# Reshaping a helical minibinder against a flavodoxin domain

The target was a flavodoxin domain-containing protein from Oscillospiraceae: MKAIVYTSQTGHTQRYAQMLAERTGVPAYSLKEAGKSLRRGEEIFYMGWLMAGTVKGLQSAMDRYTIRGAAIVGVSPQGNGDLWTEARINGGYSDSGGRLFYLQGGYAPEKLGFFYRMMMKPMAGSVVRQVQARGEAATDQERRMAEIFQHGGDFVREEALDEIVRWFREGPHDGEVKAVPSVDI

The starting binder had 64 residues in three helices: MSEASDRRAERAVELIQRHLTSLEVFVEVARLAEEIARDGGDPDAAIALEAYRIGIAFLEAQSQ

Modelled complex:
Amino acid sequence: MKAIVYTSQTGHTQRYAQMLAERTGVPAYSLKEAGKSLRRGEEIFYMGWLMAGTVKGLQSAMDRYTIRGAAIVGVSPQGNGDLWTEARINGGYSDSGGRLFYLQGGYAPEKLGFFYRMMMKPMAGSVVRQVQARGEAATDQERRMAEIFQHGGDFVREEALDEIVRWFREGPHDGEVKAVPSVDI
Amino acid sequence: MSEASDRRAERAVELIQRHLTSLEVFVEVARLAEEIARDGGDPDAAIALEAYRIGIAFLEAQSQ
């Protein structure tokens, strides 16, 4: 691959892209700046953050470059089948030869503007109350989600990239097989 | 930034201020907020919206 191309708004995706560039020796560029260094049709790894079931900038990057793999940066501790399906279908990412990864970024409710704080507060309260009402029946994942809604977190970790770095070393043809669970049909 | 986004924000605030915590209200607030985010591009909006959709999915699962 010629480059890592990313779209970042809060810095989590940029931090992951920079870490991956350091570990692989592949240069990283923002999508806005990539055209200064890359020609149309060049092979890239894309990193984007998830919004409303789509990966930001993914369609623009697919229009300009050949994407061999992509990472979705999201809030959830772990991707789930519905979110993966939405990212592939609604984000325009094809299963044909491309590898898809998930990375947990972060969430900082205290940094939200007034409107988004007002929006989130009733939702967060409802989730927390539902988890508390389940008591011992709540799963660990449900408890972690309640904590994230209450306090936020920064979950960028260098070891989260280990599988992607291995895939870079083995190449898309050699490393594509079965390293990440498939999205259900 | 736009008049359309201002009207969407006003409607979302009205729904929130009524202390409506039903799943239907959360879905409508999410739709309004997504339209605002497409218009404005606020970085914190994108993270909040993703968390909000995760919350909706969790609450939907509990109502089943």
């Amino acid at each position: 691959m010629k480059a890592i191309v990313y779209t970042s708004q809060t810095g989590h995706t940029q931090r992951y892209a920079q870490m991956l560039a350091e570990r692989t020796g592949v240069p990283a560029y923002s999508l806005k700046e990539a055209g200064k260094s890359l020609r149309r049709g060049e092979e890239i790894f894309y990193m984007g953050w998830l919004m409303a079931g789509t990966v930001k900038g993914l369609q623009s990057a697919m229009d300009r470059y050949t994407i061999r793999g992509a990472a979705i940066v999201g809030v959830s501790p772990q991707g789930n089948g519905d979110l993966w399906t939405e990212a592939r279908i609604n984000g325009g990412y094809s299963d044909s030869g491309g590898r898809l990864f998930y990375l947990q970024g972060g969430y900082a409710p205290e940094k939200l503007g007034f409107f988004y704080r007002m929006m989130m507060k009733p939702m967060a309260g409802s989730v927390v109350r539902q988890v508390q009402a389940r008591g011992e029946a709540a799963t660990d994942q449900e408890r972690r989600m309640a904590e994230i809604f209450q306090h936020g977190g920064d979950f960028v970790r260098e070891e989260a990239l280990d599988e992607i770095v291995r895939w870079f070393r083995e190449g898309p043809h050699d490393g594509e097989v079965k390293a990440v669970p498939s999205v259900d049909i | 930034m736009s008049e359309a986004s201002d009207r969407r924000a006003e409607r979302a605030v009205e729904l929130i201020q009524r202390h409506l915590t039903s799943l239907e209200v959360f879905v409508e607030v999410a739709r309004l907020a997504e339209e605002i985010a497409r218009d404005g591009g606020d970085p914190d909006a994108a993270i909040a919206l993703e968390a909000y959709r995760i919350g909706i999915a969790f609450l939907e699962a509990q109502s089943q």

The site ran along a largely hydrophobic helical stretch of the target, from Phe115 to Arg134, and took in neighbouring surface around Leu50, Val75, Tyr107 and Phe149. The binder's third helix made most of the contact. All structures and outcomes here came from a structure prediction model rather than measurement, and real binding may differ.

## Along the third helix

Round 1 paired I36F with E50L and was predicted to weaken binding sharply. The binder's Ile36, on the second helix, had rested against target Phe115, and its Glu50 against target Leu50 and Val75. The variant could not be placed reliably, and neither swap could be blamed alone.

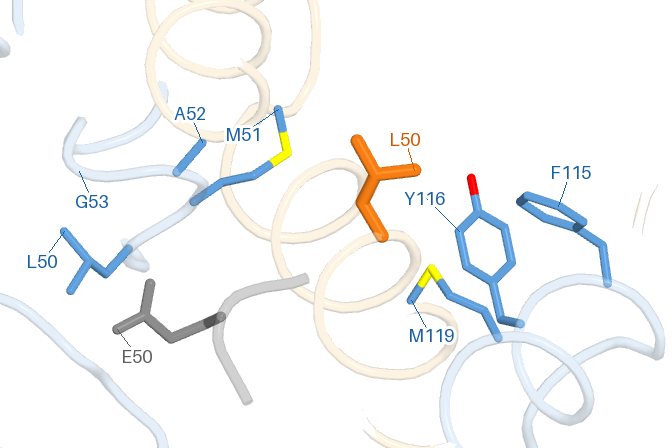
E50L overlaid on the earlier pose near target Leu50, Met51 and Ala52, with the old side chain gray, the new one orange and target residues blue. Each close-up shows one of several predicted models, with close polar atoms joined by dashes; only those that persist from model to model count as bonds in the text.

G55L, in round 2, was expected to hurt. The glycine had only grazed target Met123, Val127 and Phe149. Perhaps a leucine had no room there, though the pose was too uncertain to tell.

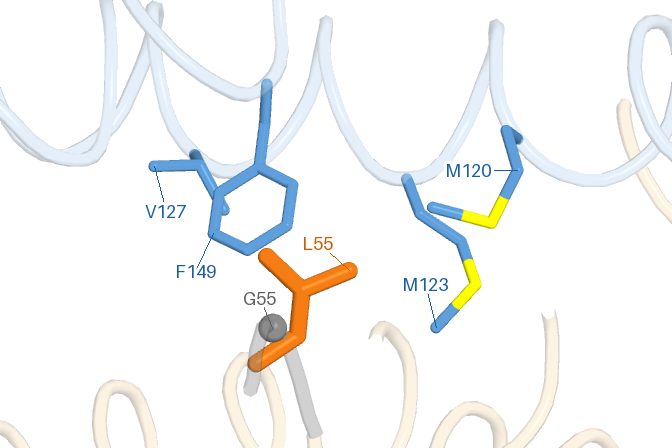
G55L beside target Met123, Val127 and Phe149.

Round 3 tried I54M, which was predicted to strengthen binding greatly and became the current lead. Methionine kept the isoleucine's contacts with target Ser76 and Met145 and added Phe149, probably because its longer, unbranched chain reached farther. Elsewhere, binder Arg38 gained a hydrogen bond to the backbone of target Ala52, and binder Asp42 one to target Tyr116.

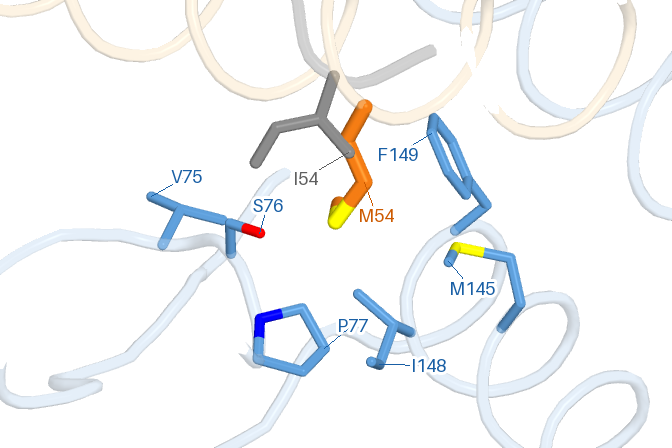
I54M with target Ser76, Met145 and Phe149.

E50R and R53G came together in round 4 and were expected to hurt badly. Binder Glu50 had hydrogen-bonded to the backbone of target Val75, while the arginine at 53 had leaned on target Leu83. No dependable pose emerged. Charge reversal could have broken that bond, or glycine could have loosened the helix.

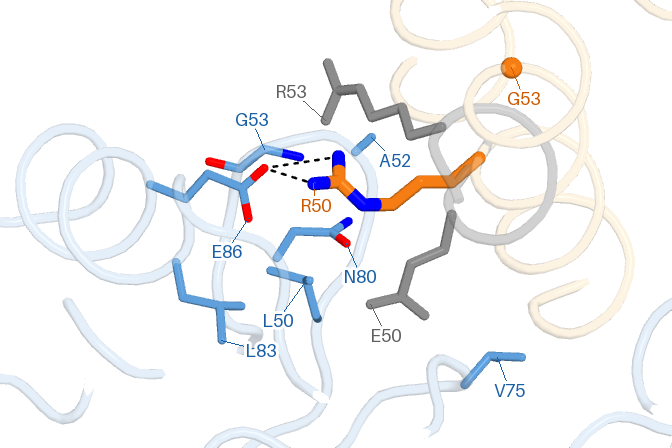
E50R and R53G near target Leu50, Val75 and Leu83.

In round 5, F58I was predicted to weaken binding. The ring had spanned target Val127, Gln130, Val131, Glu142 and Met145. Isoleucine retained only Val127 and Met145, suggesting that this broad patch needed a larger side chain.

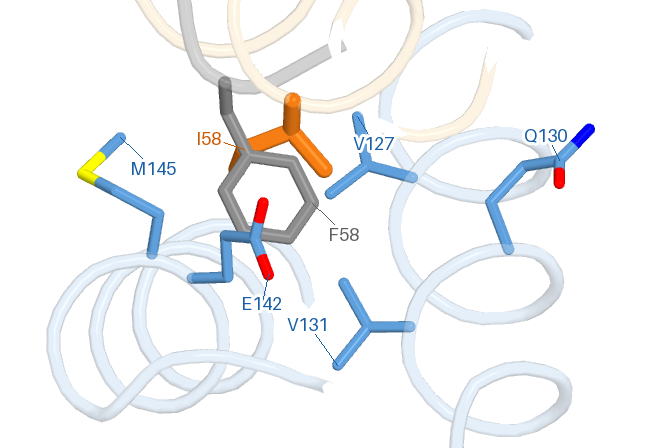
F58I among target Val127, Gln130, Val131, Glu142 and Met145.

Round 6 introduced A45L, a swap expected to hurt severely. The alanine, near the start of the third helix, had sat against target Tyr116. Crowding by leucine was plausible, but there was no trustworthy pose to confirm it.

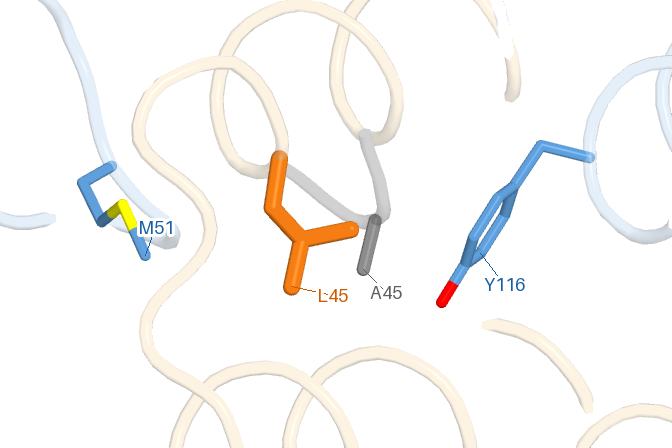
A45L overlaid on the earlier pose beside target Met51 and Tyr116.

With A51K and Q62G, round 7 was predicted to weaken binding greatly. The alanine had touched target Tyr107 and Met120, and the glutamine had hydrogen-bonded to target Glu142. Burying a charge among hydrophobic groups is usually costly, but the paired swaps and an uncertain pose left the cause open.

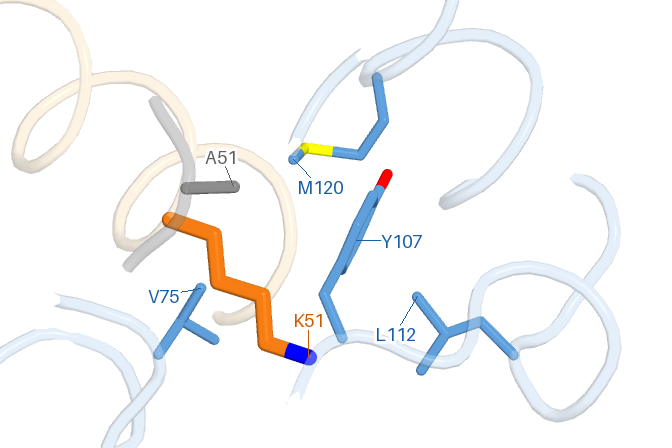
A51K surrounded by target Val75, Tyr107, Leu112 and Met120.

## The target helix around Met119 and Met123

Round 8 made V29A in the second helix and was expected to hurt considerably. Valine had met target Met119, whereas alanine held no lasting contact. The bond from binder Asp42 to target Tyr116 also disappeared, so the valine may have helped seat the binder more widely.

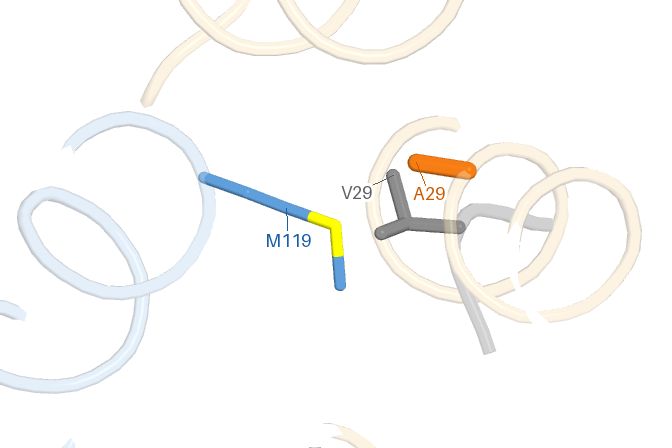
V29A next to target Met119.

The round 9 pair, F26S and L59R, was predicted to weaken binding by a wide margin. Serine gave up all of the phenylalanine's packing against target Pro122, Met123 and Ser126. Arginine touched target Met123 in place of the leucine's Ser126 and Val127. Both swaps put polar groups at a mostly nonpolar surface, and either could have been responsible.

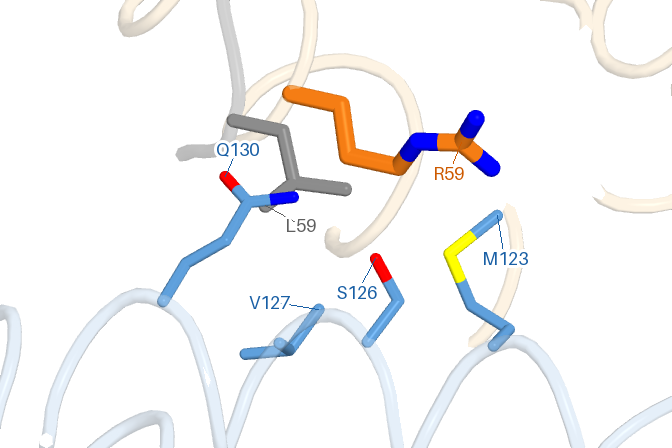
L59R alongside target Met123, Ser126, Val127 and Gln130.

## The ends and middle of the third helix

For round 10, D44A was expected to hurt a great deal. Aspartate had hydrogen-bonded to the backbone of target Gly113 and lain against Leu112 and Tyr116. Alanine kept only Tyr116, which suggested that the grip on this target loop mattered.

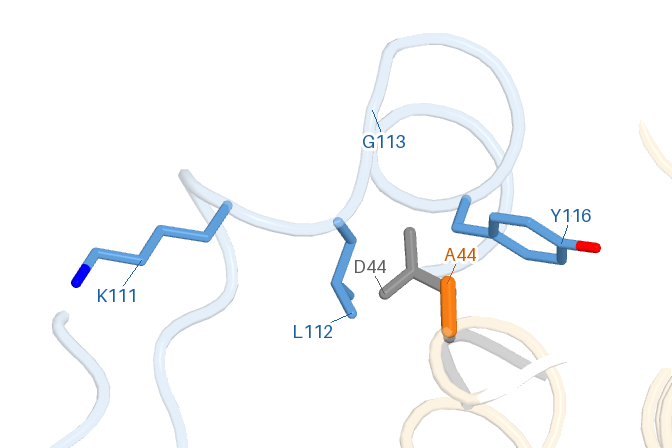
D44A at target Lys111, Leu112, Gly113 and Tyr116.

Round 11 combined I16L, D44Q and A51L; the set was predicted to strengthen binding and became the current lead. On the first helix, Leu16 kept the isoleucine's contacts with target Met119 and Pro122. Binder Gln44 preserved the bond to target Gly113 and added one to the Lys111 backbone. Binder Leu51 extended the alanine's packing on target Tyr107 and Met120 to Val75 and Phe149. The extra bond and the fuller hydrophobic pocket were both plausible contributors.

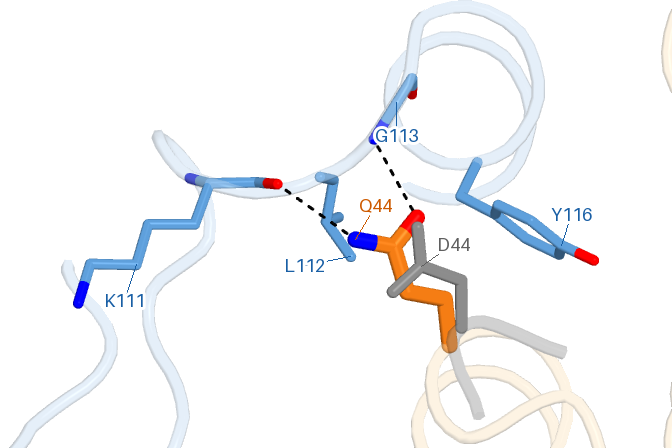
D44Q at target Lys111, Leu112, Gly113 and Tyr116.

F58Y, in round 12, left predicted binding about the same, and the current lead stayed. The new hydroxyl hydrogen-bonded to target Glu142, but the ring no longer touched target Arg134, and binder Gln62 lost its bond to that arginine. Gains and losses may have cancelled.

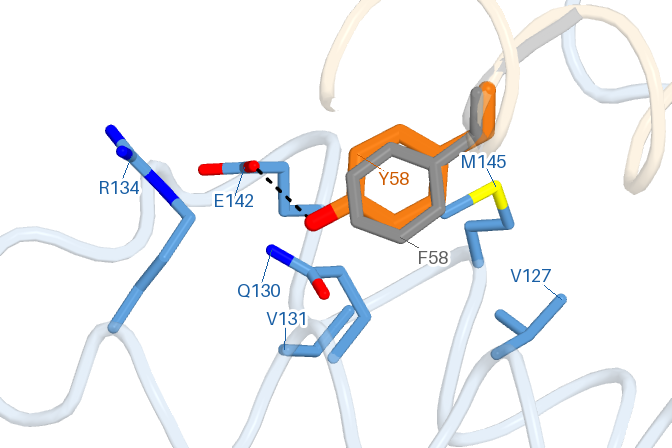
F58Y with target Val127, Arg134, Glu142 and Met145.

Round 13 brought E3P, E50Q and Y52F, together expected to hurt markedly. Binder position 3 made no stable contact before or after, although proline can disturb a helix. Glutamine kept the glutamate's bond to the backbone of target Val75 but traded Ser76 for Leu50. Phenylalanine still lay on target Met119, Met120 and Met123, yet lacked the hydroxyl that had bonded to the Met119 backbone. Any of these changes could have contributed.

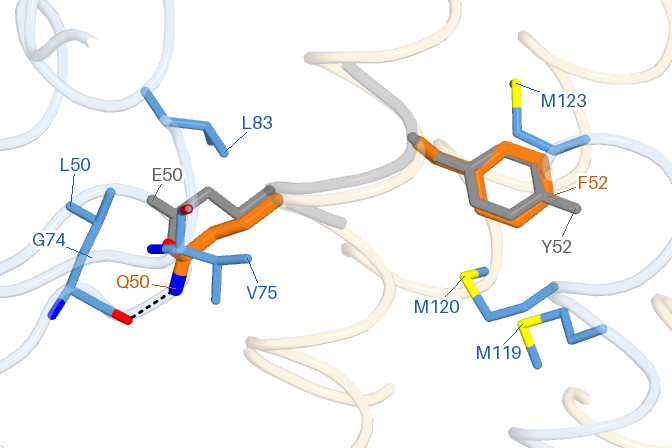
E50Q and Y52F near target Leu50, Val75, Met119 and Met123.

## The flanks of the interface

D6R and F58Y, tried in round 14, were predicted to strengthen binding, and both entered the current lead. On the first helix, arginine reached target Phe115, where aspartate had made no consistent contact. Tyrosine again bonded to target Glu142, and binder Arg53 moved its salt bridge from target Glu86 to Asp82. Since F58Y alone had been neutral, the gain probably depended on the long arginine meeting the aromatic ring, perhaps with help from the tyrosine.

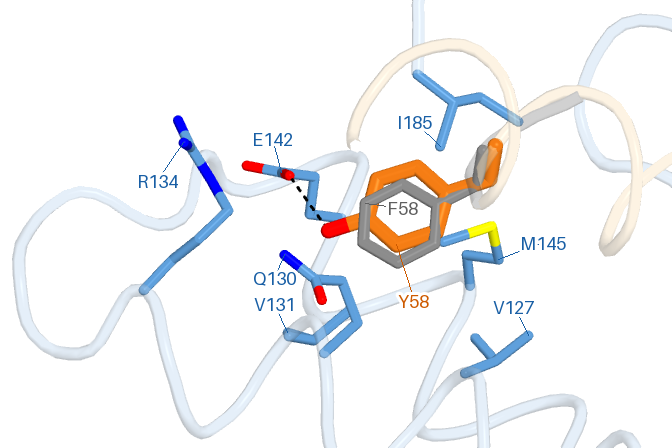
F58Y among target Val127, Gln130, Val131 and Glu142.

Round 15 tested Q17T, also on the first helix, and it was expected to hurt. Glutamine had only brushed target Met118, and threonine made no regular contact, which explained little. Neighbouring contacts shifted, possibly because a beta-branched residue suits a helix less well.

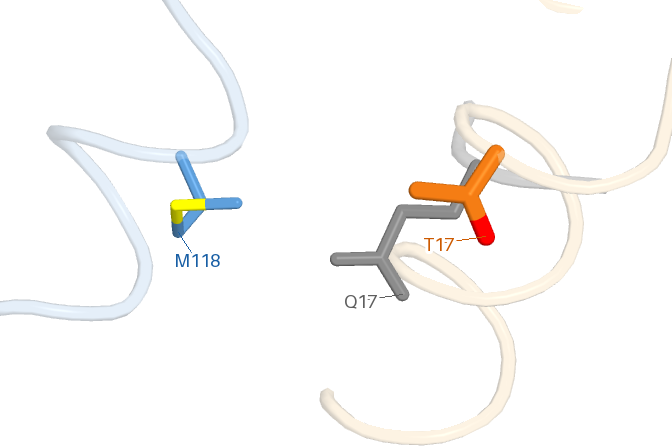
Q17T beside target Met118.

In round 16, F26L with R38K made little difference to predicted binding and was not kept. Leucine held target Met123 but let go of Pro122 and Ser126. Lysine still touched target Ala52, without the arginine's backbone bond there or its salt bridge to Glu86. Binder Arg53 picked up that target glutamate and binder Ile56 met target Met123, which may have compensated.

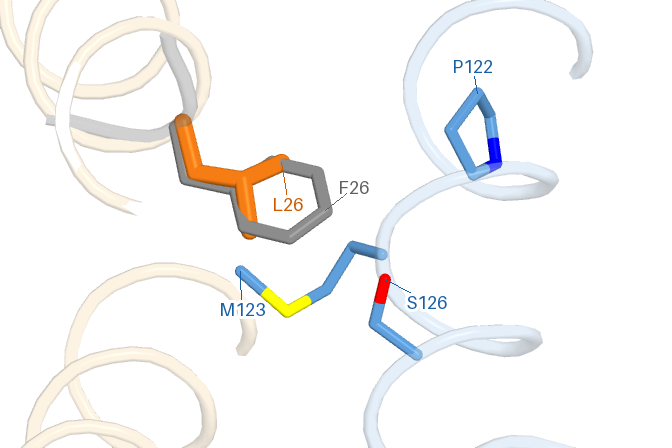
F26L facing target Pro122, Met123 and Ser126.

Q44E, in round 17, was expected neither to help nor to hurt appreciably, so glutamine stayed. Glutamate kept the bond to target Gly113 and the packing on Leu112 and Tyr116. It lost the bond to target Lys111, which therefore looked dispensable.

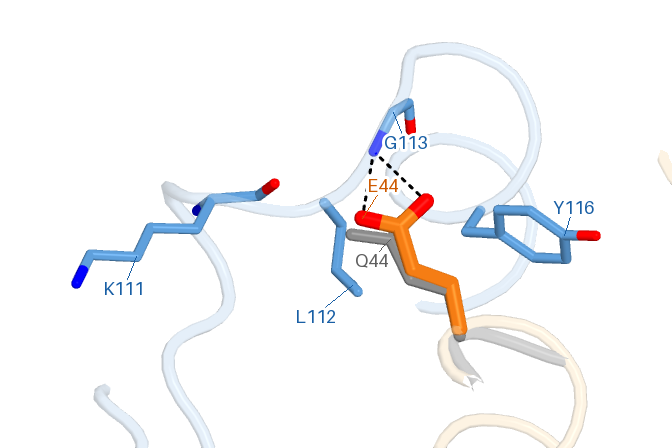
Q44E at target Lys111, Leu112, Gly113 and Tyr116.

## The whole interface

The best design came from round 14 and carried D6R, I16L, D44Q, A51L, I54M and F58Y. It had a confidently modelled interface and was predicted to bind far more strongly than the start.

Its sequence was: MSEASRRRAERAVELLQRHLTSLEVFVEVARLAEEIARDGGDPQAAIALELYRMGIAYLEAQSQ

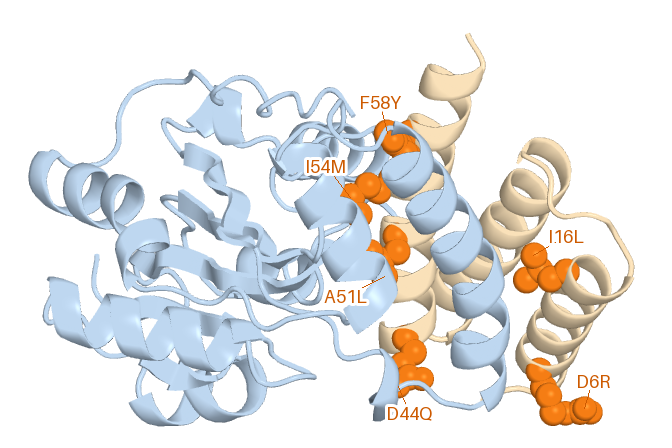
The final complex, with the target pale blue, the binder pale orange and side chains that differ from the start as orange spheres.

The predictions favored a third helix with well-fitted hydrophobic side chains: methionine at binder position 54 reaching target Phe149, an aromatic ring at 58, and leucine at 51, though that was tested only alongside other swaps. Binder positions 45 and 55 fared better as alanine and glycine than as leucine. From the other helices, the preferred support was valine at 29 against target Met119, probably a hydrophobic residue at 26 against target Met123, and arginine at 6 against target Phe115.

The predictions also favored hydrogen bonds to the target's backbone. At binder position 44, aspartate, glutamine and glutamate all reached target Gly113. Binder Glu50 and Tyr52 looked worth keeping too, although neither was changed alone. The swaps to avoid were those that trimmed binder positions 29 or 44 to alanine, removed the ring at 58 or put threonine at 17, and, less certainly, those that brought a positive charge to 50, 51 or 59.